# Side-chain substitutions in a minibinder against an ANTAR domain-containing protein

The target is an ANTAR domain-containing protein from an Actinomycetota bacterium.

Target sequence: MKSTHDDPTLPEDHDEIKREELEALEREVDGLKTALGTRTLIGKAIGLIIEREGVNETEAFEMLKTMSQHTNVRLRDVAARLAQEAQPAGKQEPEAPPP

Starting binder, a 94-residue miniprotein: SSEEEEYLRKAERRIDKMNISEEDKKFLKEIIRKLLEDPEKYGQSEELIKELRRRGLFLRIISVMIALLIAGKYISPEEKKKIIIALKNFLKPQ

Predicted structure:
């Protein structure tokens, strides 16, 4: 059973093709924005690991890769979680000034 | 066995070299042992994850677990699986 309200030979199909091409370009732009955001998250995670663990950049990146490979979690998700979870809840919060 | 104790001693020695309080070193050692005992229970404990965050130790415990995975010949396949399970649970969205 198929539902077919579409008629591929009419002028509306030509407009639909152009719309699909524009939507595909928009998806590519969104994908590029996502990739840039992913690179930024990885950089943040690396910087935090260097600061907290006292390792160099190569060692920090290997930590992320090892975790990603062994857990089958995407590298960007590992980086995002480490960046978020690395914020000490009791260390610094926008709150009262120190005593 | 003595080999099973050897990898735990290596993890504890890594913790002892950290520039953190003695209280936090003791806490990390306890958490590593708990994660090896029951990684599902402790890896999914919101209370444990909150406490690690409060003490600023979340990256510390992660680095210890990674070091254990990298030193694979000193840790049994069974404990390696437990560390992987703990890491997966820590990586889940809260």
């Amino acid at each position: 059973m198929k539902s077919t309200h579409d008629d591929p030979t009419l002028p509306e199909d030509h407009d639909e093709i152009k719309r699909e091409e524009l939507e595909a370009l928009e998806r590519e732009v969104d994908g590029l924005k996502t990739a840039l955001g992913t690179r930024t998250l990885i950089g943040k995670a690396i910087g935090l690991i260097i600061e907290r663990e006292g390792v160099n950049e190569t060692e920090a990146f290997e930590m992320l890769k090892t975790m990603s490979q062994h857990t089958n979690v995407r590298l960007r998700d590992v980086a995002a979680r480490l960046a978020q979870e690395a914020q000490p809840a009791g260390k610094q919060e926008p709150e009262a000034p120190p005593p | 066995s003595s080999e099973e104790e050897e990898y735990l001693r290596k993890a504890e020695r890594r913790i002892d070299k950290m520039n953190i309080s003695e209280e936090d070193k003791k806490f990390l050692k306890e958490i590593i042992r708990k994660l090896l005992e029951d990684p599902e229970k402790y890896g999914q404990s919101e209370e444990l994850i909150k406490e690690l965050r409060r003490r600023g130790l979340f990256l510390r415990i992660i680095s210890v677990m990674i070091a254990l995975l990298i030193a694979g010949k000193y840790i049994s396949p069974e404990e390696k699986k437990k560390i992987i399970i703990a890491l997966k649970n820590f990586l889940k969205p809260q």

All structures and binding effects described here come from computation rather than experiment.

## L59A/K88Q

The binder substitutions L59A/K88Q come out behind in the prediction when compared with the parent, meaning the best design so far, here the starting sequence. L59A trims a leucine in helix 5 to a methyl group, and K88Q removes a positive charge from helix 6. Neither design has a reliable placement on the target, so contacts cannot explain the difference. The pair is dropped.

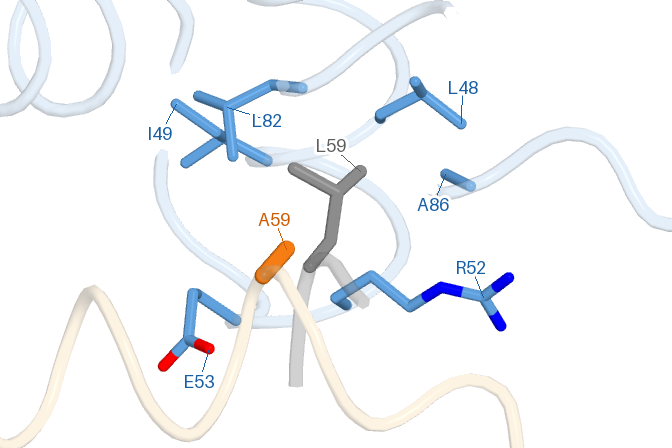
L59A with target L48, I49, R52, E53, L82 and A86; in the close-ups, the old side chain is gray, the new one orange and the target's residues blue. The close-ups each come from a single predicted structure, whose polar contacts are dashed; the text goes by what most predictions agree on, which may be fewer bonds.

## F90M

With F90M in helix 6, the design is less likely to bind, by the model. A rigid aromatic ring gives way to a flexible, still hydrophobic chain. The binding mode is uncertain with either residue, leaving the cause open, and F90 stays.

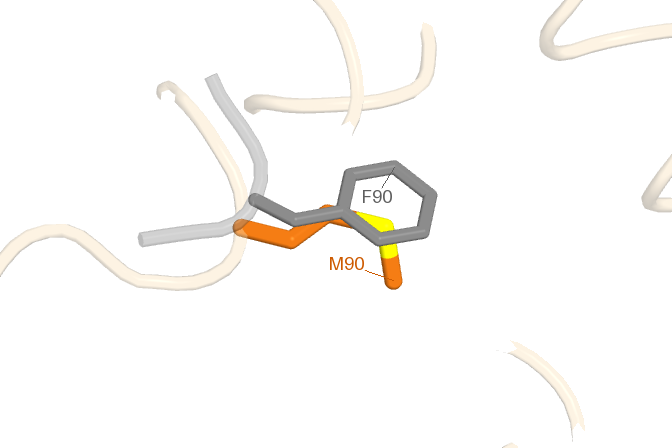
F90M, with no target residue near enough to be drawn.

## I66M

I66M, in helix 5, is predicted to diminish binding. Methionine reaches farther than isoleucine and lacks its branch near the backbone, but neither version docks convincingly enough to show whether that matters. The parent keeps I66.

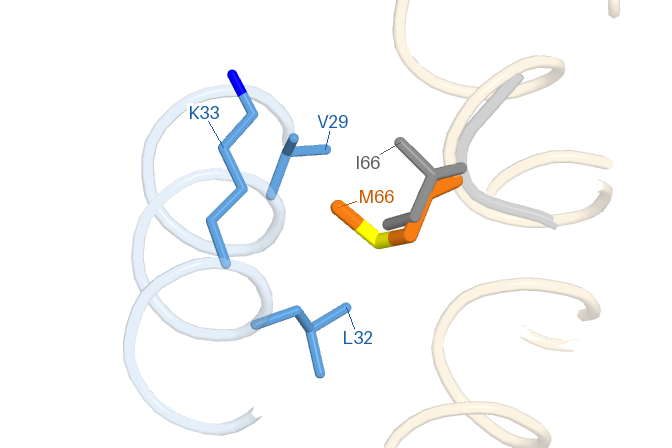
I66M, with the old binder laid onto the new pose and target V29, L32 and K33 drawn.

## R54N/G56S

R54N/G56S falls behind the parent in the prediction. It removes a positive charge from helix 4 and replaces a glycine in the following loop. Glycine permits backbone angles that other residues resist, but with two changes and no dependable complex, the cause is unknown. Both are discarded.

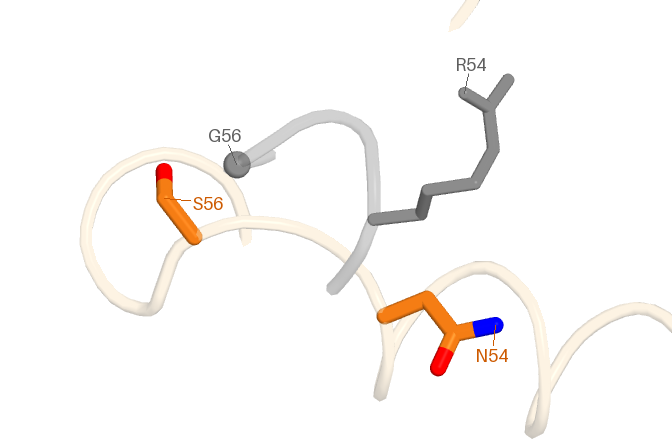
R54N/G56S, with the old binder laid onto the new pose and no target residue close enough to draw.

## K92A

K92A makes the design less likely to bind, by the model. It removes a long, charged side chain from the binder's C-terminal loop. The model still settles on no clear arrangement of the two proteins, so no lost contact can be identified. K92 is retained.

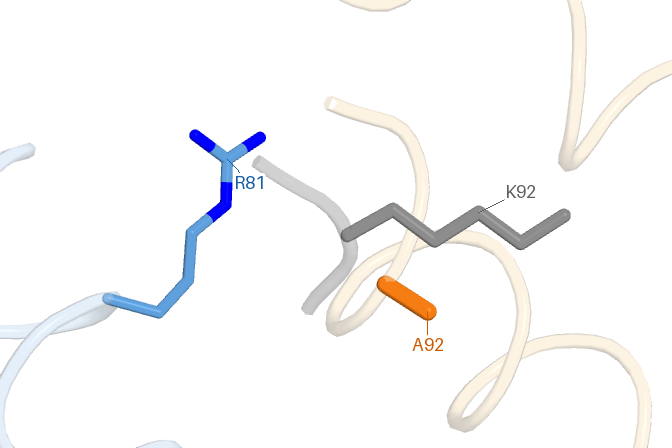
K92A, shown with target R81.

## I49K/L91W

The pair I49K/L91W is predicted to diminish binding. It puts a charge at a hydrophobic position in helix 4 and a bulky indole ring in helix 6. Either could disturb packing, but the docking is too uncertain to tell, and the starting sequence remains the parent.

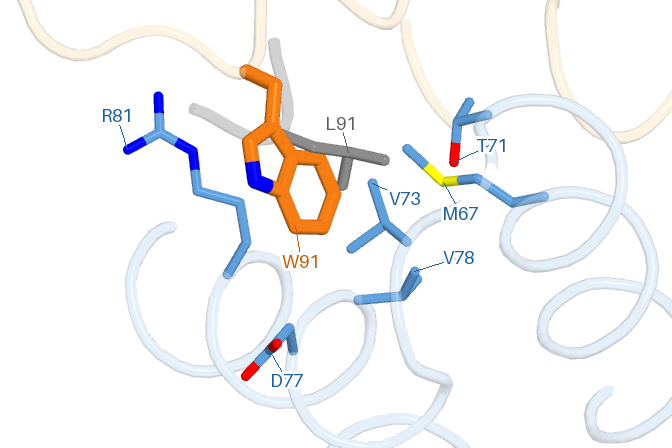
L91W among target M67, T71, V73, D77, V78 and R81.

## I62L/S63R

I62L/S63R, at neighboring positions in helix 5, comes out ahead in the prediction. Where the parent has no reliable pose, this design has a defined interface. Binder L62 rests against target M63, M67 and L82. Binder R63 lies along target M63 and E53 and forms a salt bridge with the glutamate.

The chemistry suits both sites. Leucine branches farther from the backbone than isoleucine, which may help it fit this hydrophobic patch. Arginine offers a long aliphatic stem for packing and a positive tip for the carboxylate, neither of which serine has. Since the substitutions arrive together, neither can be credited alone. Both pass into the new parent.

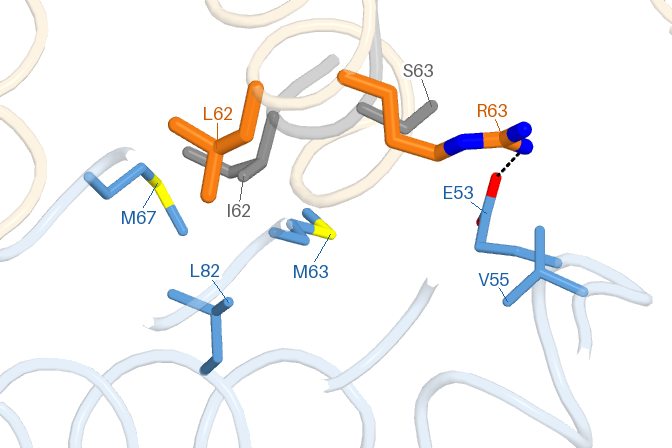
I62L/S63R with target E53, V55, M63, M67 and L82.

## L59M/L87F

L59M/L87F leaves the design far less likely to bind, by the model. In the parent, L59 in helix 5 contacts target R52, E53, L82 and A86, while L87 in helix 6 meets target M67 and T71. With methionine and phenylalanine in their places, the binding mode becomes uncertain again. Both replacements are hydrophobic, which suggests that shape matters at one or both sites. The leucines stay.

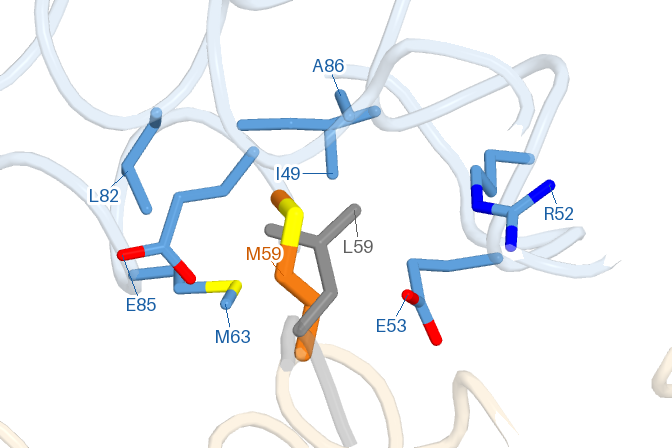
L59M with target I49, R52, E53, M63, L82, E85 and A86.

## F58Y

F58Y, in helix 5, comes out behind in the prediction. The parent's phenylalanine lies against target E85, whereas the tyrosine design has no trustworthy pose. The only addition is a hydroxyl group, which needs both room and a hydrogen-bonding partner, and it may lack one of these here. F58 is kept.

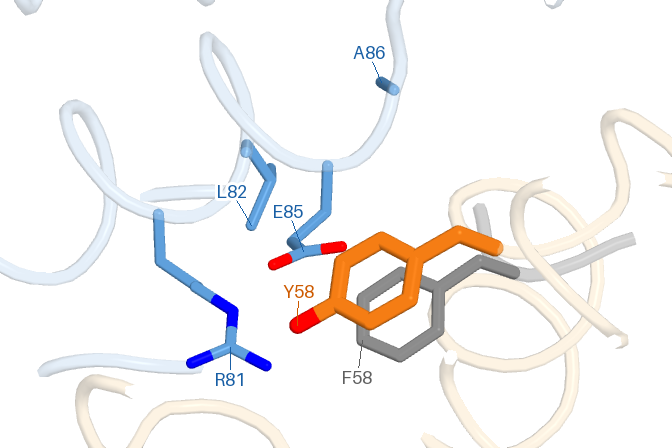
F58Y beside target R81, L82, E85 and A86.

## L59W

L59W is predicted to diminish binding. Binder L59 sits among target R52, E53, L82 and A86, and with tryptophan there the model no longer places the binder reliably. The indole may be too large for the space. Alanine and methionine also appear in designs that fall behind, although each has a companion substitution. Together, these results suggest a preference for leucine's size and shape, and L59 remains.

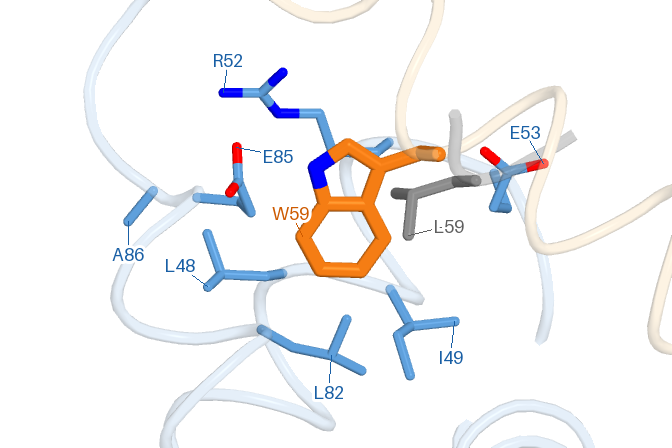
L59W with target L48, I49, R52, E53, L82, E85 and A86.

## L87I/K88L

The helix 6 pair L87I/K88L comes out far behind in the prediction. In the parent, L87 touches target M67 and T71, and K88 also leans on T71. The new design loses that well-defined arrangement. Isoleucine moves the branch point toward the backbone, while leucine at 88 gives up lysine's reach and charge. Either could be responsible, and neither is carried forward.

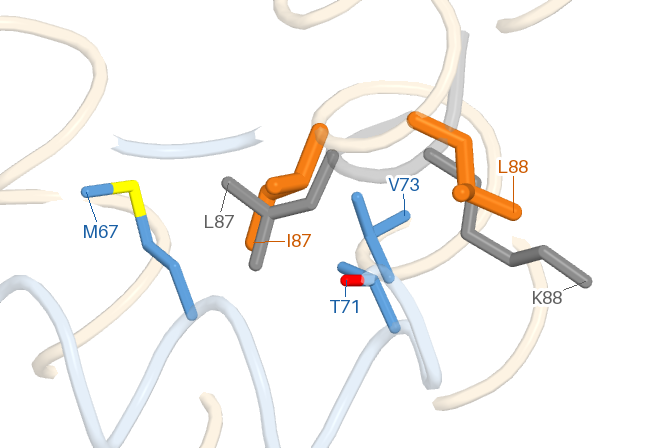
L87I/K88L facing target M67, T71 and V73.

## L8I

With L8I, the design is more likely to bind, by the model. Position 8 lies in helix 1 and makes no persistent contact with the target as either leucine or isoleucine. An indirect effect on the binder's own packing is possible, but the contacts do not explain the gain. I8 joins L62 and R63 in the parent.

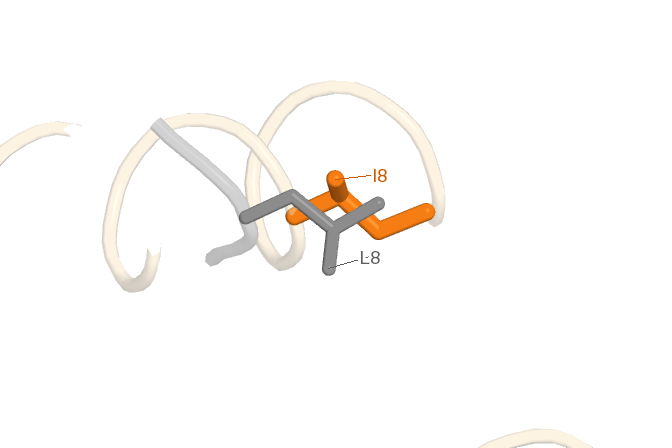
L8I, with no target residue within drawing range.

## R54Y/F90D

R54Y/F90D is predicted to diminish binding sharply. The parent's R54 has no lasting contact with the target, while F90 makes a backbone hydrogen bond to target R81. The substituted design has no reliable pose.

Aspartate has the same backbone groups, so any effect on that bond would be indirect. It is, however, charged and a poor helix former, and the ring it replaces may help hold helix 6 in position. That would fit the earlier result with F90M, but R54Y could also contribute. Both substitutions are dropped.

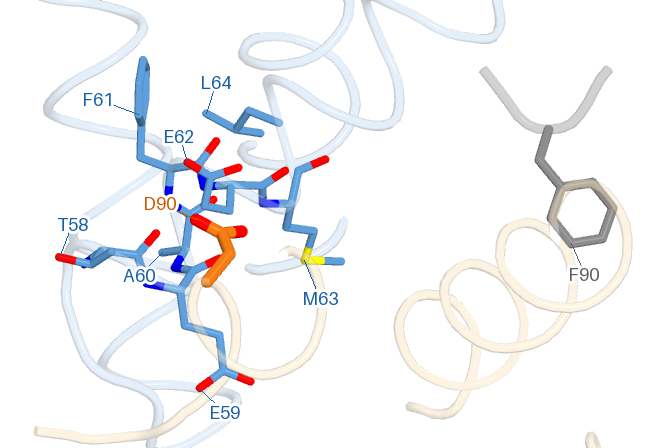
F90D, with the variant laid onto the earlier design's pose and target residues T58 through L64 drawn.

## R53F

R53F, in helix 4, makes the design far less likely to bind, by the model. Binder R53 lies against target E85 and forms a salt bridge with it, while also sitting near the positive charge of target R81. Phenylalanine would remove that possible repulsion but cannot pair with the glutamate, and the docking becomes uncertain. The salt bridge appears to be worth more than the nearby like charge costs. R53 stays.

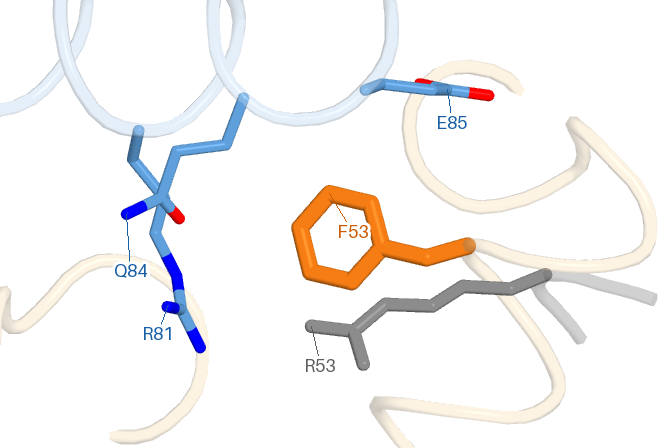
R53F next to target R81, Q84 and E85.

## L69I/Q94L

L69I/Q94L is predicted to boost binding greatly. Position 69, in helix 5, rests on target H70 both before and after. At the C-terminus, Q94 has no stable contact, whereas L94 settles against target R81 and Q84. Although those residues have polar ends, their methylene groups offer a surface that leucine can cover.

Other contacts shift too. Binder L59 gains target L48 and loses A86, binder L87 picks up target T71, binder K88 reaches target V73, and binder L91 leaves target R81. The new terminal contact is a plausible contributor, but its effect cannot be separated from that of L69I. Both substitutions enter the parent.

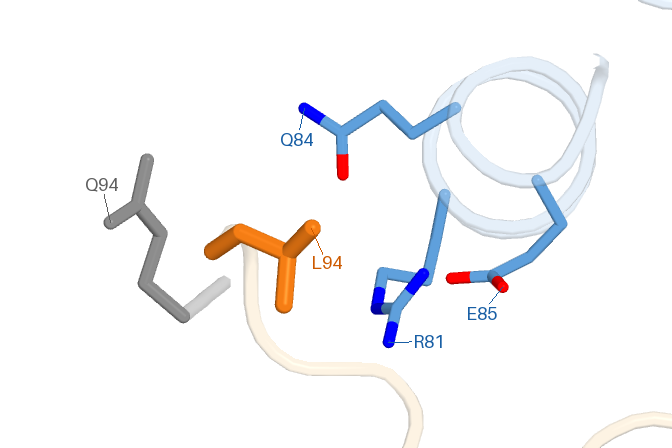
Q94L with target R81, Q84 and E85.

## F58I

F58I comes out far behind in the prediction. In the current parent, F58 lies against both target R81 and E85, and with isoleucine the model loses confidence in the pose. A shorter, branched side chain may fail to span the surface that the flat ring covers. Given the result with tyrosine, the site seems to favor a ring without a polar tip. F58 is retained.

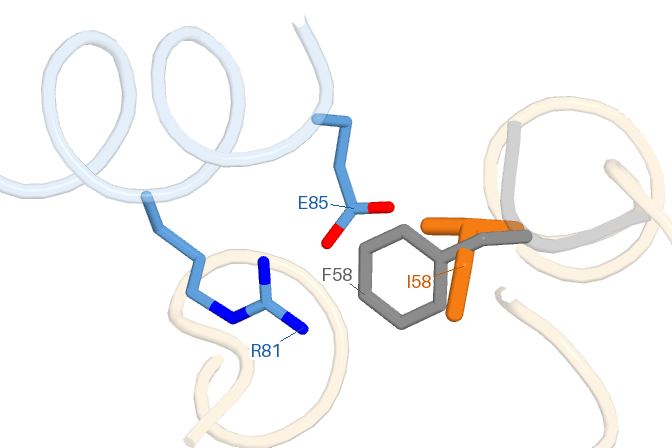
F58I, with the variant laid onto the earlier design's pose and target R81 and E85 drawn.

## L36M/I49R

With L36M/I49R, the design is much less likely to bind, by the model. Position 36, in helix 2, has no consistent target contact with either side chain. I49, in helix 4, only grazes target R81, and arginine there brings a positive charge close to that residue. Binder F58 loses its contact with target R81, binder R53 is no longer close to it, and binder L59 trades target L48 for A86.

Charge repulsion may unsettle this edge of the interface. The earlier design with lysine at 49 also falls behind, but neither design isolates the position, and L36M could affect the fold. The parent is unchanged.

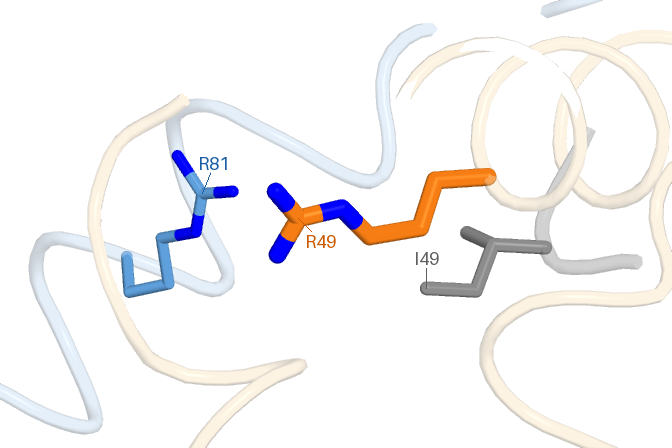
I49R near target R81.

## What the target favors

The best design overall carries L8I/I62L/S63R/L69I/Q94L. It comes out far ahead of the starting sequence in the prediction, and its interface is modelled with confidence.

Final sequence: SSEEEEYIRKAERRIDKMNISEEDKKFLKEIIRKLLEDPEKYGQSEELIKELRRRGLFLRILRVMIALIIAGKYISPEEKKKIIIALKNFLKPL

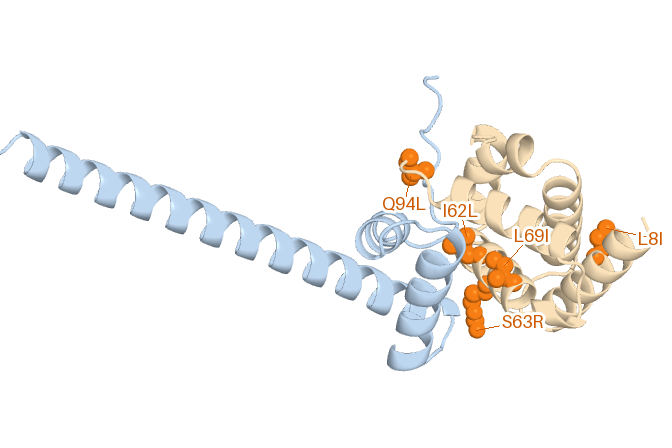
The whole final complex, with the target pale blue, the binder pale orange and the side chains that differ from the start as orange spheres.

The predictions favor a hydrophobic center built from binder helices 5 and 6. Binder L59 contacts target L48, R52, E53 and L82, while L62 and I66 cover target M63 and M67. Binder L87 and L91 also meet target M67, with L91 extending to V78. Farther along, binder I70 touches target T66, I69 and I84 lie against target H70, and K88 reaches target T71 and V73. Medium-sized aliphatic side chains suit most of these positions, with leucine preferred over the alternatives tried at 59 and, less certainly, at 87.

At the edges, the predictions favor arginines facing the target's glutamates: binder R60 and R63 pair with target E53, and binder R53 with target E85. Target R81 is met by the ring of binder F58, by L94, and by backbone hydrogen bonds from F90 and K92.

The model disfavors removing the charge at binder position 53, replacing the phenylalanine at 58 and enlarging the leucine at 59. Evidence from paired substitutions also argues, more tentatively, against a negative charge at 90 and a positive charge at 49, beside target R81.